# Minibinder design review: Replication factor A protein 3

The target is Replication factor A protein 3 from Mortierellaceae.

Target sequence: MSLPTTKRINSAMLQSNIGETVRFVGELKGRQDNVATFLSSDKGTVMVHMSDGAQYGTKYMEIIGTVNGDRSINEMTSSNFGHSFDLETYDAMIVKAQKFPSVFT

Starting binder: ELKEITEEELKKLIREQAEKFAKESKAYSEEEGEEKEKYEKYKHHRHKHKKERLRRRAFRFFEEIIRRYRFRSRRLPRLLLNGLEFLLDLLKAL

The two are predicted to dock like this:
């Protein structure tokens, strides 16, 4: 498990973080095989390659993983964020956090 | 499922967290100031890492509020966001 030093990102921030380990929160929209489709906090679509044995148990999930060149995420670990989560407020928070570039949340 | 939170409860939580951070930041600054001139380079490096930890805790605090509470009005998310910005600006000034 990675330490909580990973950057919190939305879909617009994936391109600049290719190859990095990131923290992503989104709404699970669907799953086919080991690929889950998420709605990001900024309303973009993010594809996540699920780790073996991963259980995405709630509508809102936190994914920690590495960003691929195609801007998908290879999941290392996940956390259930429940069936209610204010993604809009969350997005505003991570955007404000970008003012502090040394913040790895 | 999620507990509703009142404006007064949210203000109290934010105020308590701000006081906690202010106390930790003050103790942190006093320690650094006393040894500043002898270990300027080393002190700067340690101060930067402690500051980053405080910022991560601030963000985690606000994230947990979003996870635990349902907001009845748009005033509450705005109050939360203003509180976060205040704490991050406070930590930036230190």
């Amino acid at each position: 498990m990675s330490l909580p030093t990973t950057k919190r990102i939305n879909s617009a921030m994936l391109q600049s973080n290719i190859g990095e380990t990131v923290r992503f929160v989104g709404e699970l929209k669907g799953r086919q095989d080991n690929v889950a489709t998420f709605l990001s906090s900024d309303k973009g679509t993010v594809m996540v390659h699920m780790s073996d044995g991963a259980q995405y148990g709630t509508k809102y999930m936190e994914i920690i993983g590495t960003v691929n060149g195609d801007r998908s995420i290879n999941e290392m670990t996940s956390s259930n964020f429940g069936h209610s989560f204010d993604l809009e407020t969350y997005d505003a928070m991570i955007v404000k956090a970008q003012k502090f570039p040394s913040v790895f949340t | 499922e999620l507990k509703e939170i009142t404006e007064e409860e949210l203000k109290k939580l934010i105020r308590e967290q701000a006081e906690k951070f202010a106390k930790e930041s003050k103790a942190y600054s006093e320690e650094e100031g006393e040894e500043k001139e002898k270990y300027e380079k080393y002190k700067h490096h340690r101060h930067k890492h402690k500051k980053e930890r405080l910022r991560r805790r601030a963000f985690r605090f606000f994230e947990e509020i979003i996870r635990r509470y349902r907001f009845r009005s748009r005033r509450l998310p705005r109050l939360l966001l203003n509180g976060l910005e205040f704490l991050l600006d406070l930590l930036k000034a230190l």

All structures and binding effects here are computed rather than measured, and may be mistaken.

## E1S

The predicted verdict on E1S is a severely impaired binder. Glu1, at the binder's N-terminus, has no consistent target contact, yet with serine the binder cannot be placed reliably. The contacts do not explain this. The starting design remains the reference, the best design so far.

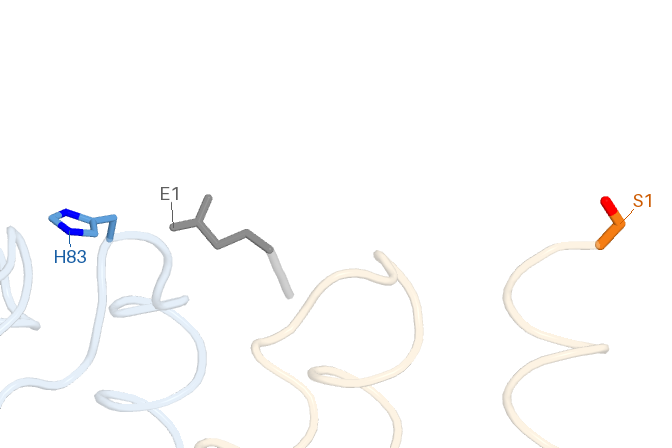
E1S overlaid on the earlier pose near target His83, with the old side chain gray, the new one orange and the target residue blue. Throughout, dashed lines are the polar contacts of just the one model drawn; the text counts only contacts that most of the models share.

## I66L

I66L brings a predicted affinity gain. In binder helix 2, Ile66 rests against target Phe85, Asp86 and Thr89. Leucine keeps Phe85 and Thr89 and trades Asp86 for Tyr90 and Met93, suggesting that branching farther from the backbone suits this largely hydrophobic patch. Although binder Arg60 now lies near the like charges of target Arg8 and Arg23, this candidate becomes the reference.

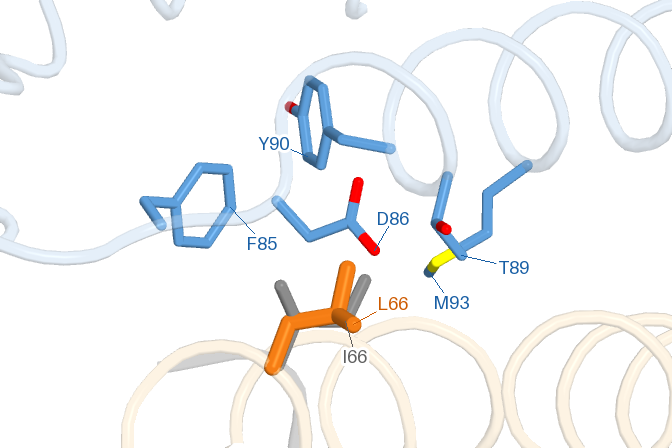
I66L with target Phe85, Asp86, Thr89, Tyr90 and Met93.

## F59Q

Carrying F59Q, the modelled complex appears far less stable than the reference. Phe59 in binder helix 2 lies against target Arg8, Tyr90, Met93, Ile94 and Ala97. Glutamine yields no dependable binding arrangement, probably because a polar amide cannot replace the ring's broad nonpolar surface. Phe59 stays.

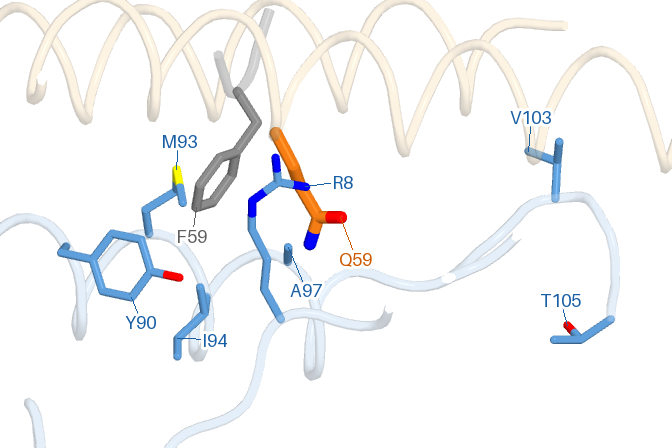
F59Q with target residues including Arg8, Tyr90, Met93, Ile94 and Ala97.

## L2T

According to the structural model, L2T sharply decreases binding. Leucine and threonine both only graze target Ser84 from the binder's N-terminal loop, and binder Arg70 adds a contact with that serine. Nothing here accounts for so large a loss. Leu2 is kept.

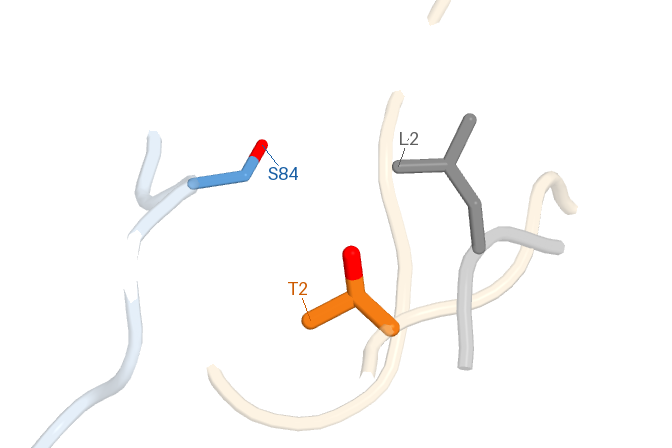
L2T beside target Ser84.

## P77K

For P77K, the computed verdict is an improved binder. Pro77 in binder helix 3 only brushes target Asp86 and Thr89, whereas lysine forms a salt bridge with Asp86. Binder Glu63 also gains a hydrogen bond to target Tyr90. A long, positive side chain plausibly suits this acidic stretch, and P77K joins I66L in the reference.

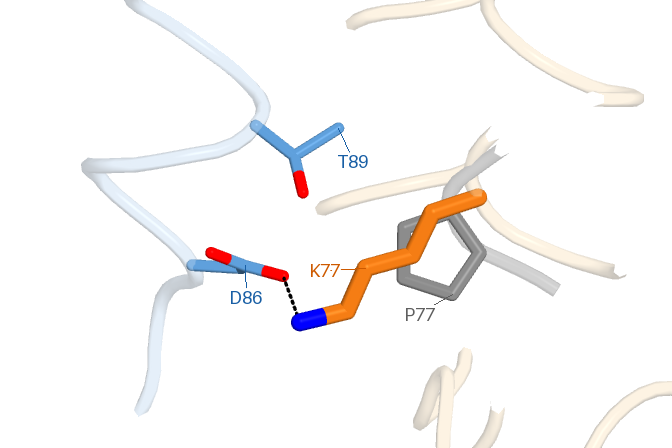
P77K with target Asp86 and Thr89.

## R56E

R56E yields a gain in predicted affinity. Arg56 in binder helix 2 touches target Thr5; glutamate instead forms salt bridges with target Arg8 and Arg23, so charge complementarity is the likely benefit.

The interface also rearranges. Binder Lys48 and His49 meet Phe104 in the target's C-terminal tail, and binder Glu52 hydrogen-bonds to Ser102 there, while binder Phe59 leaves target Tyr90, Met93 and Ile94. R56E is carried forward.

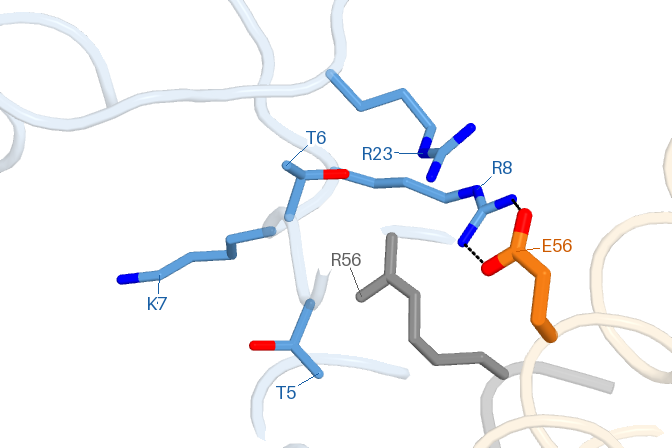
R56E with target Thr5, Thr6, Lys7, Arg8 and Arg23.

## A93S

With A93S, the complex is predicted to be about as stable as the reference. Neither residue at this position in binder helix 3 holds a target contact, so the added hydroxyl presumably has little to offer. The mutation is not adopted.

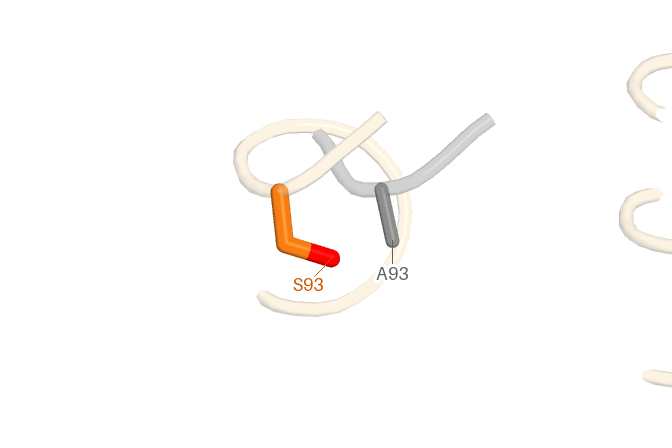
A93S, with no target residue near enough to draw.

## L2Q

In the model, L2Q leaves binding essentially unaffected. Glutamine contacts target Ser84 as leucine does, though binder Arg67 loses target Phe81. This loop position thus seems to tolerate a polar residue, and polarity alone is unlikely to explain the threonine result. The reference is unchanged.

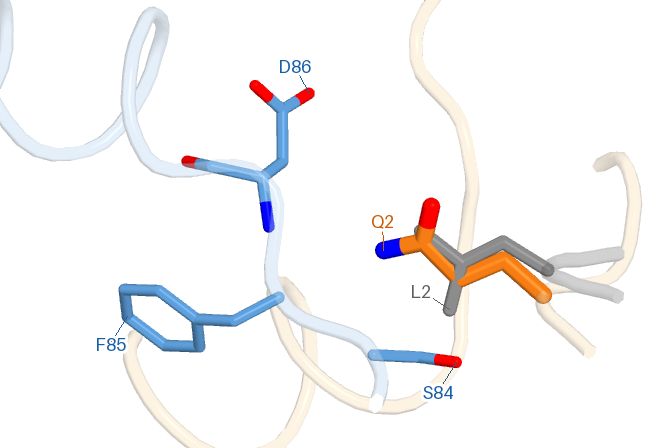
L2Q with target Ser84, Phe85 and Asp86.

## K51R

The K51R candidate is predicted to be a roughly equivalent binder. Lys51 in binder helix 2 has no lasting target contact, and arginine just reaches target Val103, apparently too lightly to matter. Lys51 stays.

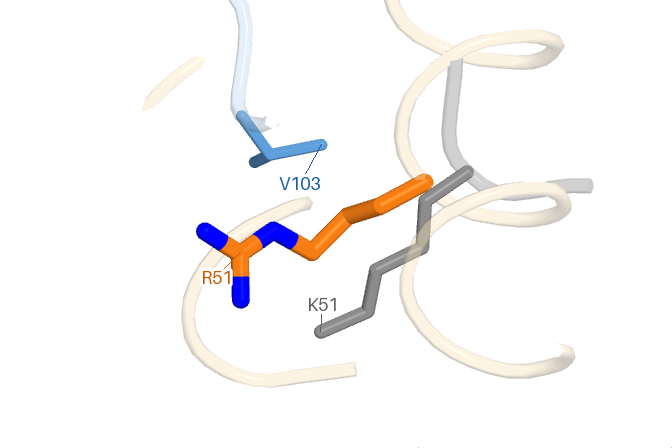
K51R near target Val103.

## R67M

R67M gives near parity in predicted affinity. In binder helix 2, both side chains lie against target Phe81 and Phe85. This suggests that the position supplies packing surface and that its charge is dispensable. The reference keeps arginine.

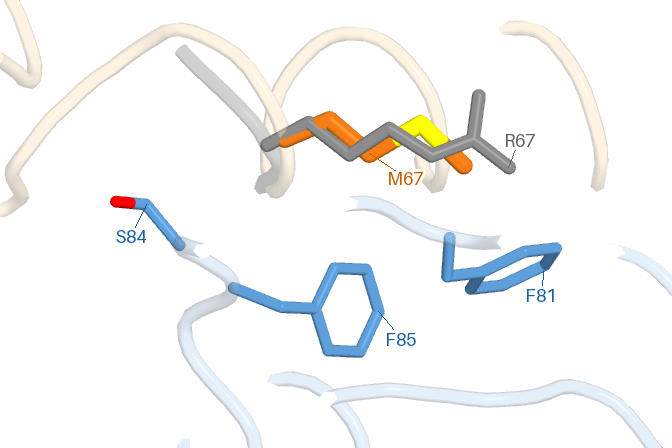
R67M with target Phe81, Ser84 and Phe85.

## H45R

Carrying H45R, the computed complex appears about as stable as the reference. His45 in binder helix 2 touches target Met1, while arginine finds no regular partner. That contact with the chain's end seems to contribute little. H45R is set aside.

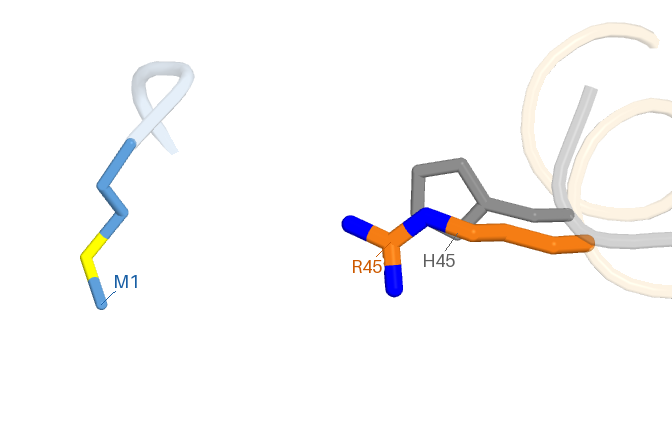
H45R near target Met1.

## F71N

According to the model, F71N makes little difference to binding. Phe71, in a binder loop, hydrogen-bonds to target Asp86 through backbone, and asparagine also bonds to Asp86, so the ring appears unnecessary. Added contacts from binder Leu66 to target Met93 and from binder Lys77 to target Thr89 bring no clear advantage. Phe71 is retained.

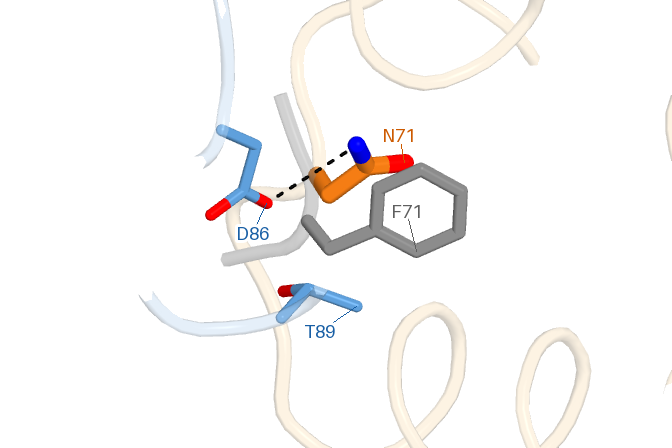
F71N with target Asp86 and Thr89.

## F62R

For F62R, the prediction is a greatly impaired binder. Both residues contact target Met93 from binder helix 2, but arginine brings a charge to a nonpolar partner, which is probably costly. Binder Lys48 and His49 also lose target Phe104, and binder Glu52 loses its hydrogen bond to target Ser102. Phe62 stays.

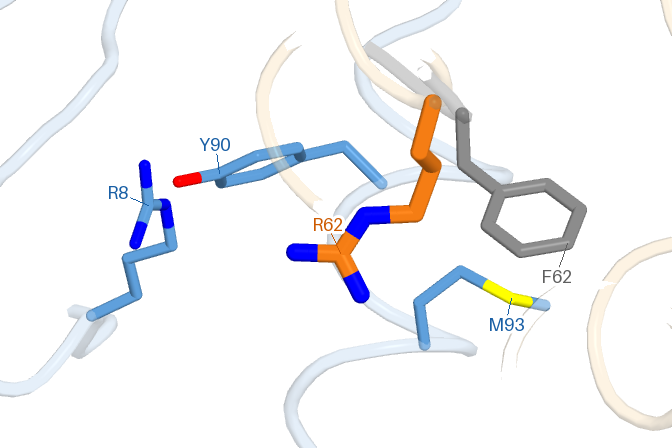
F62R with target Arg8, Tyr90 and Met93.

## E56K

E56K leads to a predicted affinity loss. The salt bridges from binder helix 2 to target Arg8 and Arg23 disappear, and lysine settles against target Thr5, as arginine did. The binder shifts: its Phe59 returns to target Tyr90, Met93 and Ile94, and the tail contacts gained with R56E are lost. Both positive residues behave alike, supporting a preference for negative charge here. Glu56 is kept.

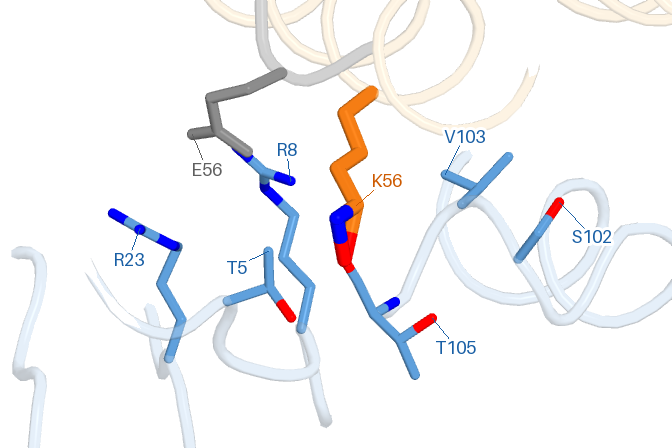
E56K with target residues including Thr5, Arg8, Arg23 and Ser102.

## L81P

With L81P, the modelled complex looks about as stable as the reference. In binder helix 3, proline keeps leucine's contacts with target Ala92, Met93 and Lys96. Binder Lys77, paired with target Glu88 in the current reference, switches back to Asp86, while binder Leu80 and Leu88 reach target Thr89 and Ala97, respectively. These adjustments may offset the strain proline usually puts on a helix. L81P is not adopted.

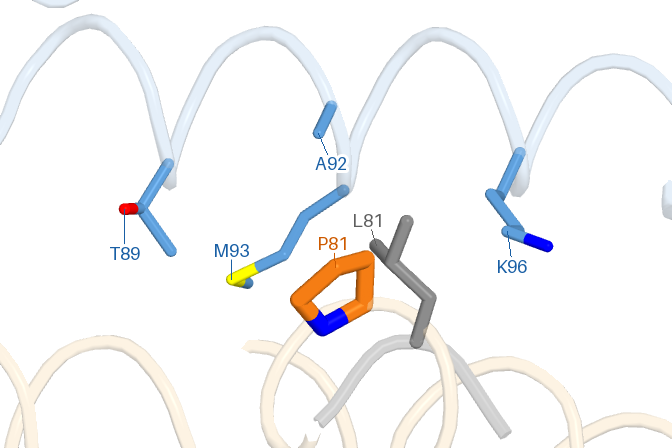
L81P with target Thr89, Ala92, Met93 and Lys96.

## F59A

The model indicates that F59A decreases binding. Binder Phe59 now rests on target Arg8 and Ala97, whereas alanine scarcely reaches Arg8. Binder His49 and Glu52 lose target Phe104 and Ser102, respectively; new contacts from binder Lys51 to target Phe104 and from binder Arg67 to the target Asn80 backbone do not compensate. Together with F59Q, this suggests a need for nonpolar bulk, and Phe59 remains.

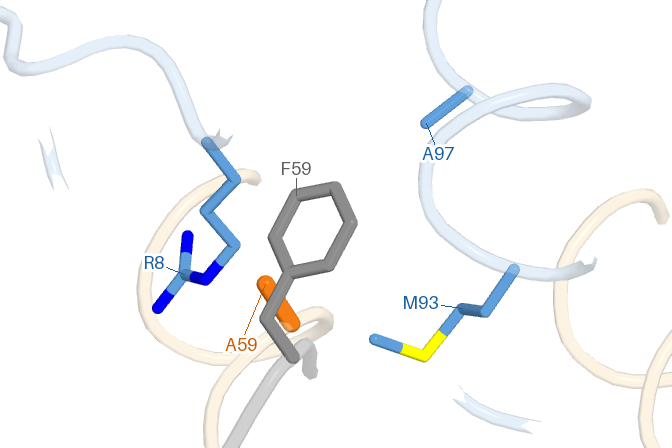
F59A with target Arg8, Met93 and Ala97.

## R67Q

The computed verdict on R67Q is a comparable binder. Like arginine and methionine, glutamine lies against target Phe81 and Phe85, which seem to accept a fairly long side chain whether charged, nonpolar or polar. The reference stands.

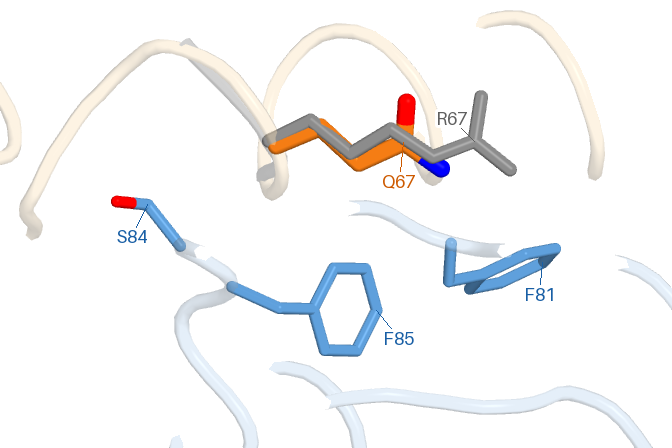
R67Q with target Phe81, Ser84 and Phe85.

## E63Y

E63Y produces a large loss of predicted affinity. Glu63 in binder helix 2 forms a salt bridge with target Arg8, despite the nearby like charge of target Glu62. Tyrosine hydrogen-bonds to Glu62 and preserves packing against target Phe81 and Tyr90, but forfeits the bridge. As with E56K, tail contacts vanish and binder Phe59 regains its earlier partners. Lost charge pairing, perhaps with added bulk, is the likely cause. Glu63 stays.

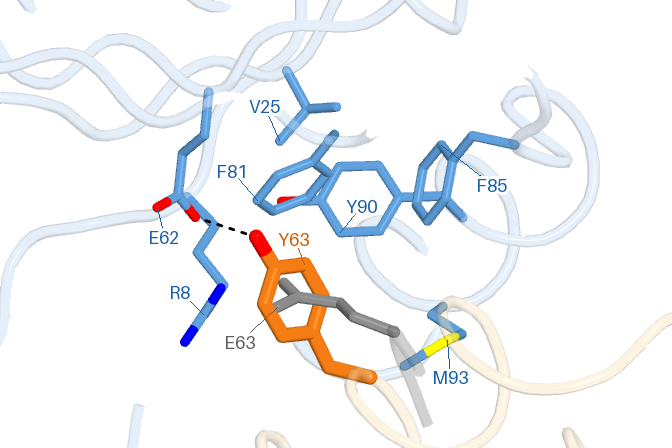
E63Y with target residues including Arg8, Glu62, Phe81 and Tyr90.

## I66L/P77K/R56E

The best design carries I66L/P77K/R56E. It is predicted to bind far better than the start, with a confidently modelled interface.

Final binder: ELKEITEEELKKLIREQAEKFAKESKAYSEEEGEEKEKYEKYKHHRHKHKKERLRERAFRFFEEILRRYRFRSRRLKRLLLNGLEFLLDLLKAL

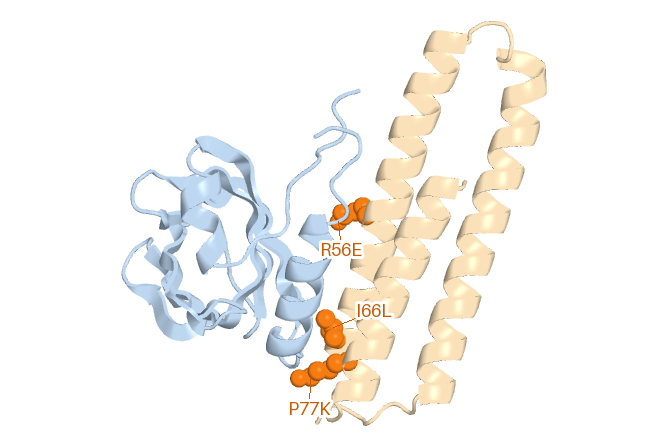
The final complex, with the target pale blue, the binder pale orange and the I66L/P77K/R56E side chains as orange spheres.

The predictions favor acidic residues at binder positions 56 and 63, both facing target Arg8, with Glu56 also reaching Arg23. Alongside them, they favor hydrophobic bulk: binder Phe59 against target Arg8 and Ala97, Phe62 against Met93, and Leu66 against Phe85, Thr89 and Tyr90. In helix 3, binder Lys77 suits target Asp86 or Glu88.

Contacts from binder Lys48, His49 and Glu52 to the target's tail appear worth preserving, since several poorer candidates lose them, although no mutation tests them directly. Binder positions 45, 51, 67, 71, 81 and 93 tolerate the substitutions tried.

The predictions argue against positive charge at binder position 56 or 62, small or polar residues at 59, and tyrosine at 63. E1S and L2T are also disfavored, for reasons the contacts leave open.